Mutating a nanobody against a DUF6455 family protein

The surface covered by the nanobody in this study was a largely helical face of a DUF6455 family protein from Roseibium. It mixed hydrophobic side chains with small alanines, polar asparagines and acidic residues.

Target sequence: MNWMNRLNHRAELMGRMLETIGVNTHDLEGHIPGEELNAAAARCEDCSHAGECRTWLEQNACGSSVPMEACPNHDLFVTWSNKPPKSTS

Starting nanobody sequence: QVQLVESGGGLVQPGGSLRLSCAASRSLLKYMVNGWYRQAPGKERESVASHLGDDKSYYADSVKGRFTISRDNAKNTVYLQMNSLKPEDTAVYYCTTNDIIHGEESWGQGTQVTVSS

Predicted starting complex, target first:
Amino acid sequence: MNWMNRLNHRAELMGRMLETIGVNTHDLEGHIPGEELNAAAARCEDCSHAGECRTWLEQNACGSSVPMEACPNHDLFVTWSNKPPKSTS
Amino acid sequence: QVQLVESGGGLVQPGGSLRLSCAASRSLLKYMVNGWYRQAPGKERESVASHLGDDKSYYADSVKGRFTISRDNAKNTVYLQMNSLKPEDTAVYYCTTNDIIHGEESWGQGTQVTVSS
Repeated sequence: MNWMNRLNHRAELMGRMLETIGVNTHDLEGHIPGEELNAAAARCEDCSHAGECRTWLEQNACGSSVPMEACPNHDLFVTWSNKPPKSTS
Repeated sequence: QVQLVESGGGLVQPGGSLRLSCAASRSLLKYMVNGWYRQAPGKERESVASHLGDDKSYYADSVKGRFTISRDNAKNTVYLQMNSLKPEDTAVYYCTTNDIIHGEESWGQGTQVTVSS
């Protein structure tokens, strides 16, 4: 029960983080390897900063150019944001 | 927005096995938290098993070692293999997903599992 609710909550937080920093969801579905997405979800599930994440998202509802500094996916999400090459091949 | 259809429930004797299937209407299952809940009459709904990504699985203590969750991304289907079934496993089993990208939870209609002599 609690661990399933935790997984769903963390998926929600991750999705809101990506939206806030301007990552295009099309890029996640078509251009980002599924293994990177799975690793990001696992880091978010293990993350001890979910309360800070929720507060940060409320404070940055208008958008942000970078993720929350304490986010375990900070560097990965920076890579995904603002320079998603249409193709890097 | 994903539609989920469960199947594979039924009546089985104690010690028996069933495999539940959850077919999804979209090919995005690999980007979702996939899971199973169950609810017995007069009891609260409880988490049974979930799959996070390709290689992480979680189980309730009451089913560890007996149930196995798996996923076939090519068929857009999540499975719950239930072995060594006991009368206390009797419940309606619900497949759920949560879209990691959009945070949208979806539920199936449920499938009845009855374990009785």

All structures and outcomes described here were predicted by computation, and none was measured. Residues are numbered sequentially along each chain, not by an antibody scheme. Each mutant was made from the running best and compared with it, beginning with the starting nanobody, which could not be placed reliably on the target.

Swapping in Asn98Phe and Ile101Phe, both in CDR3, left the nanobody a far stronger predicted binder. A defined complex emerged, with Phe98 against the target's Asn8 and Glu12, and Phe101 across its Leu18, Glu19, Asn24, Thr25 and Leu28. The broad rings plausibly buried enough surface to anchor the loop, though their contributions could not be separated. This mutant became the running best.

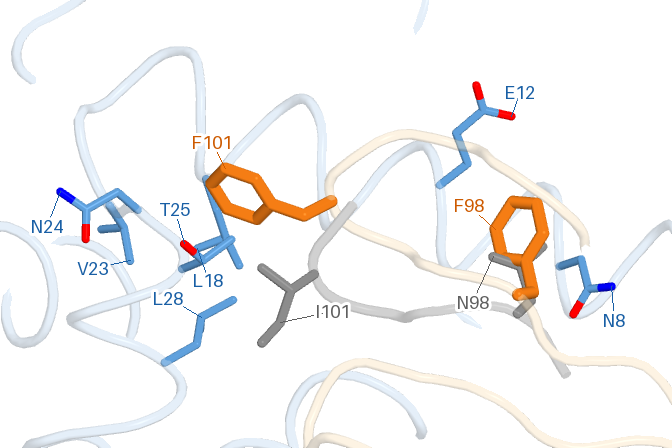
Asn98Phe and Ile101Phe, with old side chains in gray, new ones in orange, and target residues including Asn8, Glu12, Leu18 and Leu28 in blue. In every panel, a dashed line is a polar contact in that particular model; the text goes by what most predictions agree on, which may be fewer bonds.

Following Leu29Tyr and Tyr31Phe in CDR1, the complex showed severely impaired predicted binding. Tyr29 still met the target's Glu29, but Phe31 lost the tyrosine's hold on target Thr25, Leu28 and Glu29, and the binder's Lys30 lost a backbone hydrogen bond. Either the missing hydroxyl or the added bulk may have displaced the loop. Neither mutation was kept.

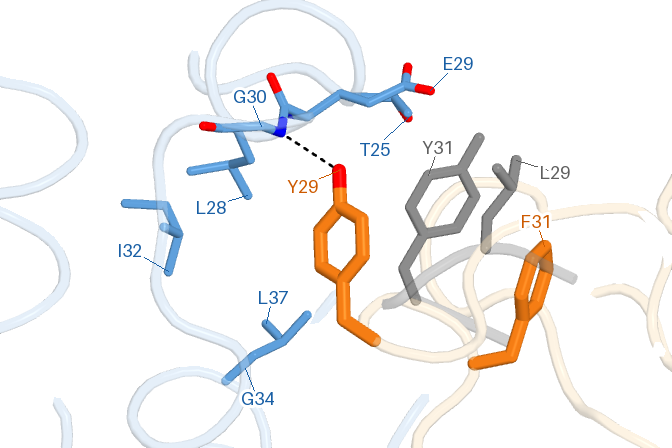
Leu29Tyr and Tyr31Phe beside target Thr25, Leu28 and Glu29.

The predicted effect of Lys30Tyr and Ile100Phe on binding was negative. Phe100 reached beyond target Ala11 to Met14 and Gly15. Tyr30 lay against target Leu28, Glu29 and Leu37, but lacked the lysine's hydrogen bonds, including those to the backbone of target Leu28 and Ile32. The added packing apparently did not repay the losses, and the pair was dropped.

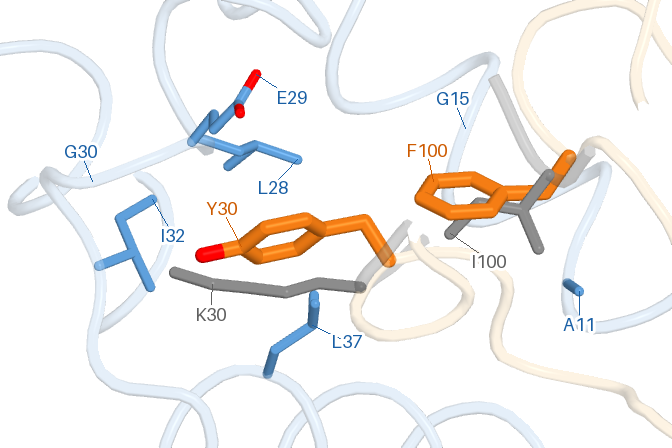
Lys30Tyr and Ile100Phe with target Ala11, Gly15, Leu28, Glu29 and Leu37.

According to the model, Tyr31Met and Tyr59Trp likely diminished binding. Binder position 59 only grazed target Trp3 with either ring, while Met31 kept none of the tyrosine's contacts. Two different replacements had now lost those contacts, suggesting that tyrosine suited position 31, although neither was tested alone. The running best stood.

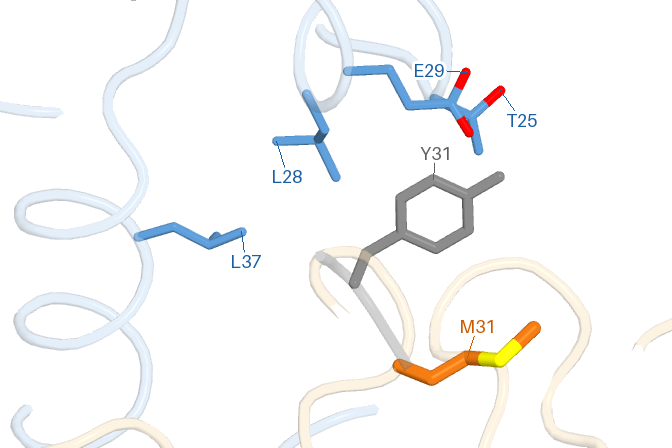
Tyr31Met near target Thr25, Leu28, Glu29 and Leu37.

Introducing Lys56Phe, Phe98Lys and Ile100Tyr made the nanobody a far weaker predicted binder. It no longer had a dependable placement, so no new contacts could be read. Removing the ring that rested on target Asn8 and Glu12 was one possible cause, and all three mutations were discarded.

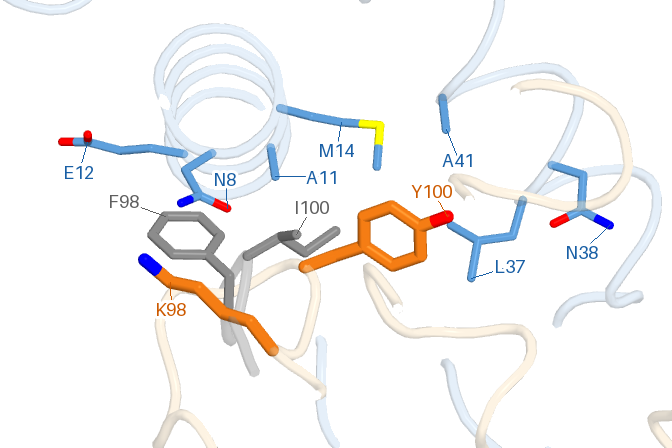
Phe98Lys and Ile100Tyr with target Asn8, Ala11, Glu12 and Met14.

After Asp54Ser alone in CDR2, the modelled complex showed impaired binding. Both side chains merely brushed target Asn38, so the local contacts explained little. Farther away, the binder's Leu29 and Lys30 lost interactions with target Glu29 and Ile32. The mutant was set aside.

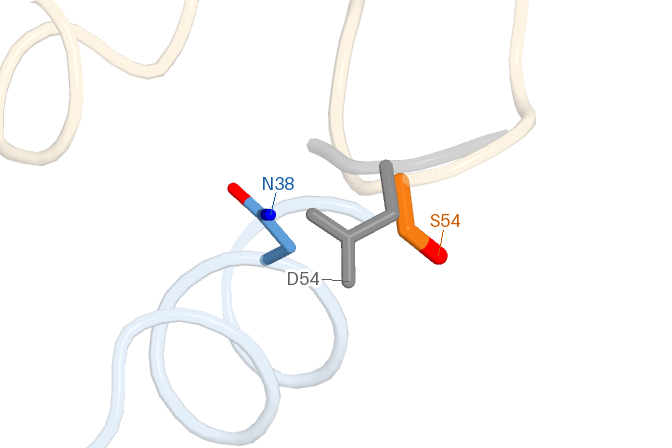
Asp54Ser near target Asn38, with the old binder laid onto the new pose.

The computed effect of Ile100Phe alone on binding was positive. Where isoleucine had met only target Ala11, the ring also covered Met14, Gly15 and Leu37. Alanine and glycine leave room on a helix surface, which a flat ring could plausibly fill. Phe100 joined the running best, and the result implicated Lys30Tyr in the earlier pair's decline.

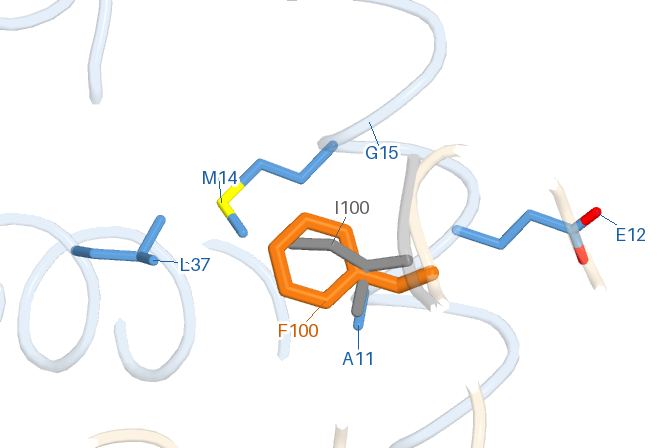
Ile100Phe among target Ala11, Met14, Gly15 and Leu37.

By the model's account, Lys56Arg likely diminished binding greatly. Lysine had only skimmed target Asn38, yet with arginine the nanobody could not be placed with any certainty. The contacts did not explain so large a response, and the running best was unchanged.

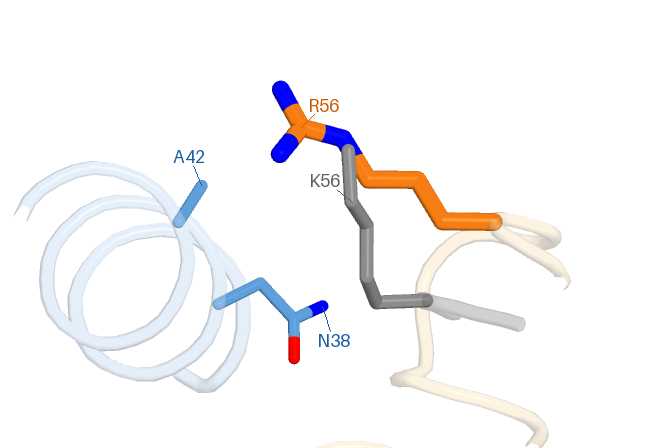
Lys56Arg with target Asn38 and Ala42.

Swapping in Gly53Ile, Asp54Ser and Lys56Arg together left the nanobody a stronger predicted binder. All three positions had previously just brushed target Asn38. Now Ile53 rested on the target's Leu37 and Ala41, Ser54 met its Ala41 and Ala42 and hydrogen-bonded to Glu45, and Arg56 formed salt bridges with its Glu45 and Asp46. In the binder's CDR1, Lys30 lost hydrogen bonds while Tyr31 gained one to the backbone of target Leu28.

Two of these mutations had been harmful singly. Ile53 may have seated the loop where they could reach the acidic patch, but it was never tested alone. All three were carried forward.

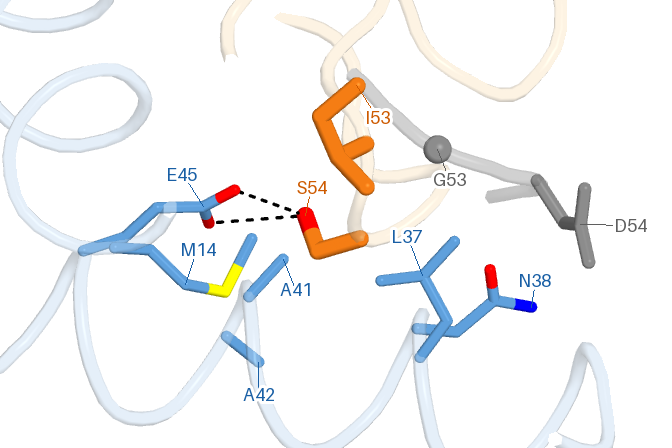
Gly53Ile and Asp54Ser near target Leu37, Ala41, Ala42 and Glu45, with the old binder laid onto the new pose.

Following Val33Asn and Asn34Leu in CDR1, the complex showed improved predicted binding. Valine had hardly reached target Asn8, whereas the amide of Asn33 could pair with it in a hydrogen bond. The binder's Phe100 also gained contact with target Leu18. Position 34 had no lasting target contact before or after, so any contribution from it was probably indirect. Both mutations entered the running best.

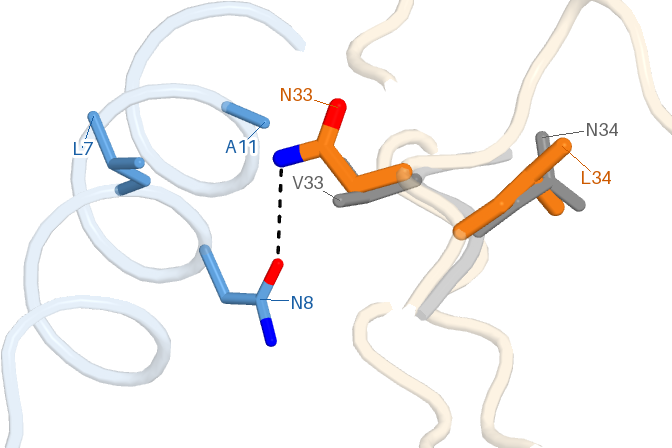
Val33Asn and Asn34Leu with target Leu7, Asn8 and Ala11.

The predicted effect of Phe100Tyr on binding was negative. The ring kept most of its partners but lost target Leu18, and the binder's Phe101 slipped off target Glu19 and Val23. A hydroxyl probably fitted poorly in this nonpolar site, so Phe100 stayed.

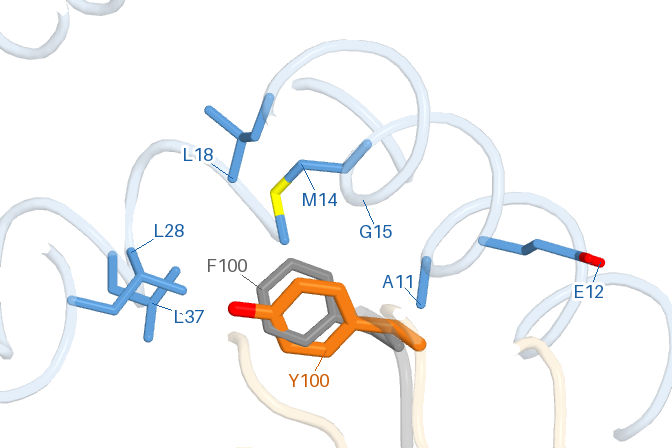
Phe100Tyr among target Ala11, Met14, Gly15, Leu18 and Leu28.

According to the model, Tyr58Met and Phe101Leu likely had little effect on binding. Met58 kept target Trp3 but lost Leu7, and Leu101 retained only target Thr25 and Leu28. New hydrogen bonds from the binder's Asn33 and Ile53, to target Leu7 and Asn38 respectively, may have offset the smaller footprint. The running best was retained.

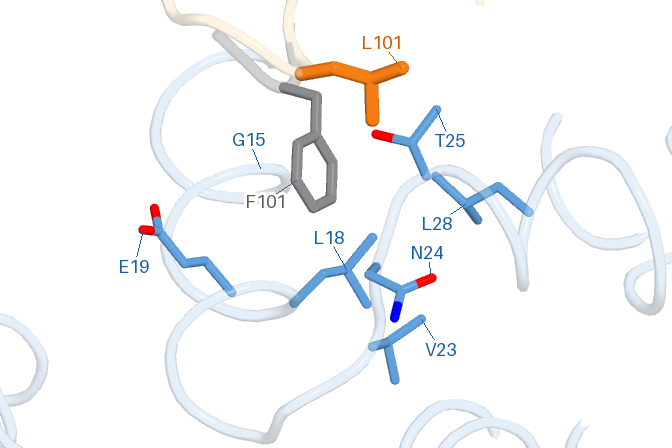
Phe101Leu beside target Glu19, Val23, Asn24, Thr25 and Leu28.

Introducing Phe98Thr and His102Gln made the nanobody a weaker predicted binder. Thr98 hydrogen-bonded to target Asn8 but no longer covered Glu12, and Gln102 lost the histidine's faint contact with target Thr25. The new bond seemed a poor exchange for the ring's surface, though either mutation could have contributed. Both were dropped.

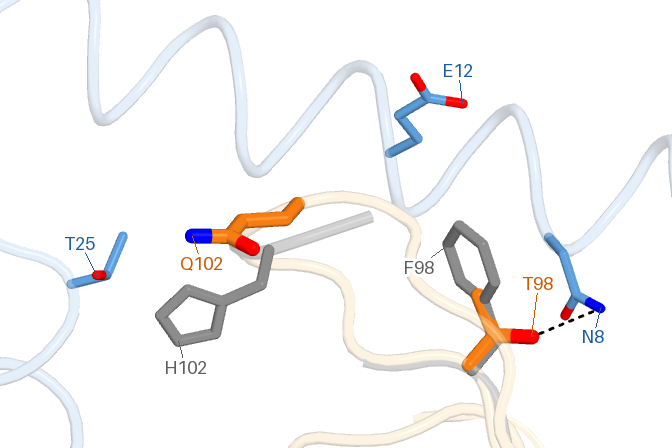
Phe98Thr and His102Gln with target Asn8, Glu12 and Thr25.

After Arg56Tyr, the modelled complex showed greatly impaired binding. The salt bridges to target Glu45 and Asp46 vanished, and tyrosine only grazed Ala42 and Glu45. This single change suggested that, in the remodelled CDR2, a long, positively charged side chain had become important. Arg56 stayed.

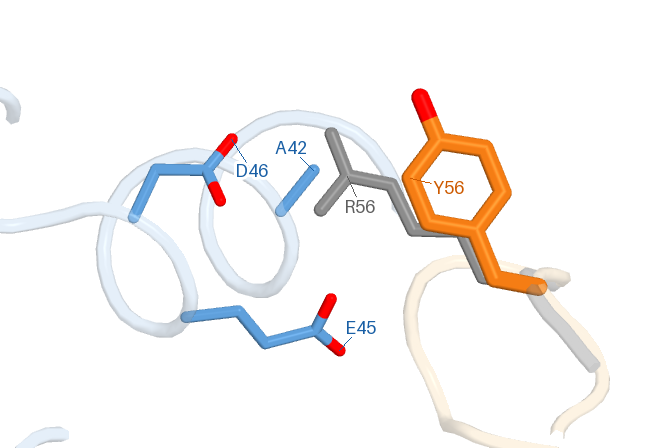
Arg56Tyr near target Ala42, Glu45 and Asp46.

The computed effect of Tyr58Val and Phe100Leu on binding was roughly neutral. Val58 held target Trp3 without Leu7, while Leu100 covered target Ala11, Met14 and Gly15 without Leu18 or Leu28. Leucine apparently preserved the core of this nonpolar contact, reaching farther than the original isoleucine had. The running best did not change.

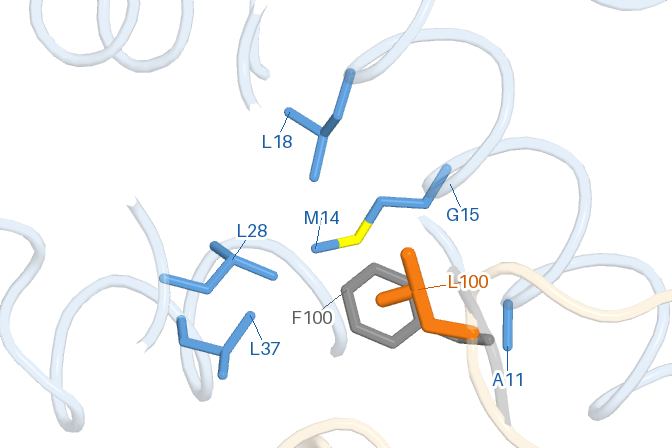
Phe100Leu among target Ala11, Met14, Gly15 and Leu18.

By the model's account, Lys30Tyr, Tyr58Ile and Gly103Ser likely diminished binding. Ser103 gained a hydrogen bond to target Glu12, and position 30 remained peripheral. However, Ile58 lost target Leu7, and the binder's Tyr31 lost target Glu29 and Leu37. Since other mutants had tolerated losing the Leu7 contact, a disturbed CDR1 was a plausible but unproven cause. None of the three was kept.

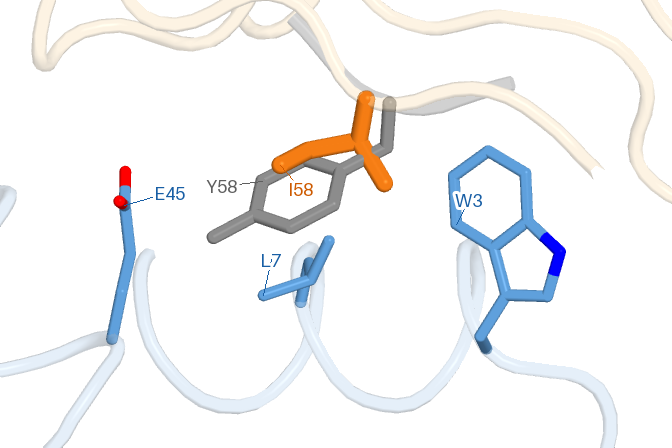
Tyr58Ile with target Trp3, Leu7 and Glu45.

Swapping in Arg56Phe, Phe100Ser and Phe101Asn left the nanobody a far weaker predicted binder. No trustworthy complex remained. The mutant had lost both the charge facing target Glu45 and Asp46 and the rings covering the patch around target Met14 and Leu28, probably too much anchoring at once. It was discarded.

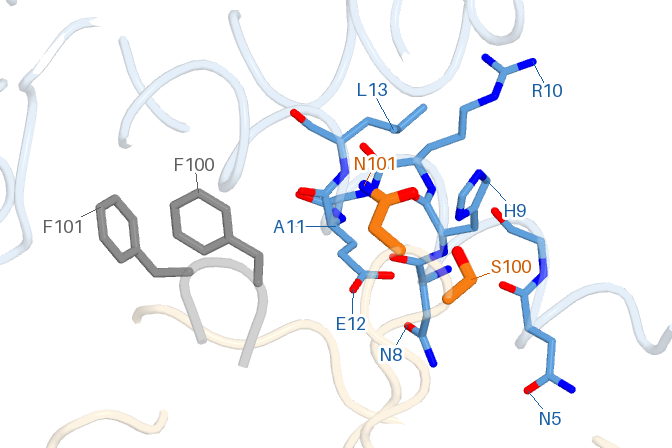
Phe100Ser and Phe101Asn with target Asn5 through Leu13, the mutant laid onto the earlier design's pose.

Following Ile53His and Phe98His, the complex showed severely impaired predicted binding. His53 kept target Ala41 but exchanged Leu37 for Met14, which the binder's Phe100 stopped touching. His98 kept target Asn8 and Glu12 and added a hydrogen bond to the latter. Burying more polar rings may have cost more than that bond returned, and neither mutation was adopted.

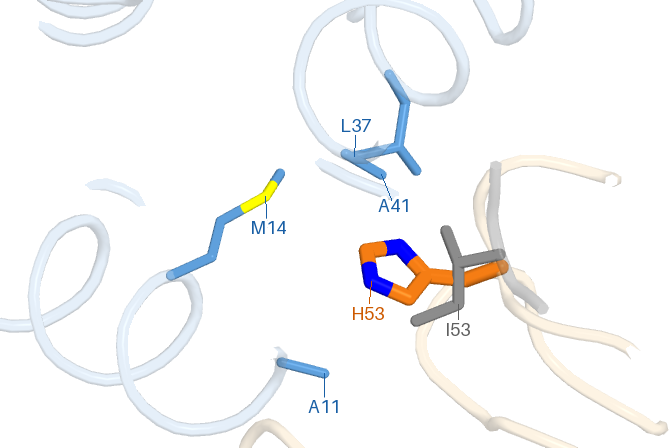
Ile53His near target Ala11, Met14, Leu37 and Ala41.

The best design overall combined Val33Asn, Asn34Leu, Gly53Ile, Asp54Ser, Lys56Arg, Asn98Phe, Ile100Phe and Ile101Phe. It had a confidently modelled interface and was predicted to bind far better than the starting nanobody.

Final sequence: QVQLVESGGGLVQPGGSLRLSCAASRSLLKYMNLGWYRQAPGKERESVASHLISDRSYYADSVKGRFTISRDNAKNTVYLQMNSLKPEDTAVYYCTTFDFFHGEESWGQGTQVTVSS

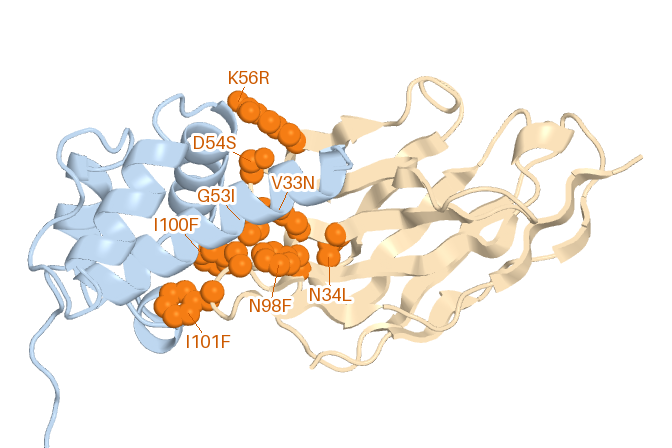
The whole final complex, with the target in pale blue, the binder in pale orange and the side chains that differ from the start as orange spheres.

Against this target, the predictions favored large nonpolar side chains in CDR3: Phe98 over the target's Asn8 and Glu12, Phe100 over its Ala11, Met14 and Gly15, and Phe101 beside its Thr25 and Leu28. Leucine was tolerated at binder position 100 or 101, each alongside a smaller hydrophobic residue at 58. In CDR2 they favored, as a set, hydrophobic Ile53 on target Leu37 and Ala41, small polar Ser54 at target Glu45, and positive Arg56 at target Glu45 and Asp46. In CDR1, Tyr31 and Asn33 supplied hydrogen bonds to target Leu28 and Asn8, while the binder's unchanged Tyr37, Ser47, Ser50 and Tyr58 held the target's N-terminal end.

The predictions went against mutants that put more polar residues at binder positions 53, 98, 100 or 101, replaced Tyr31, placed tyrosine at 30, or removed Arg56 once its salt bridges had formed, although many of these changes were seen only in combination. They favored judging neighboring mutations together, and an added hydrogen bond was no guarantee of better predicted binding.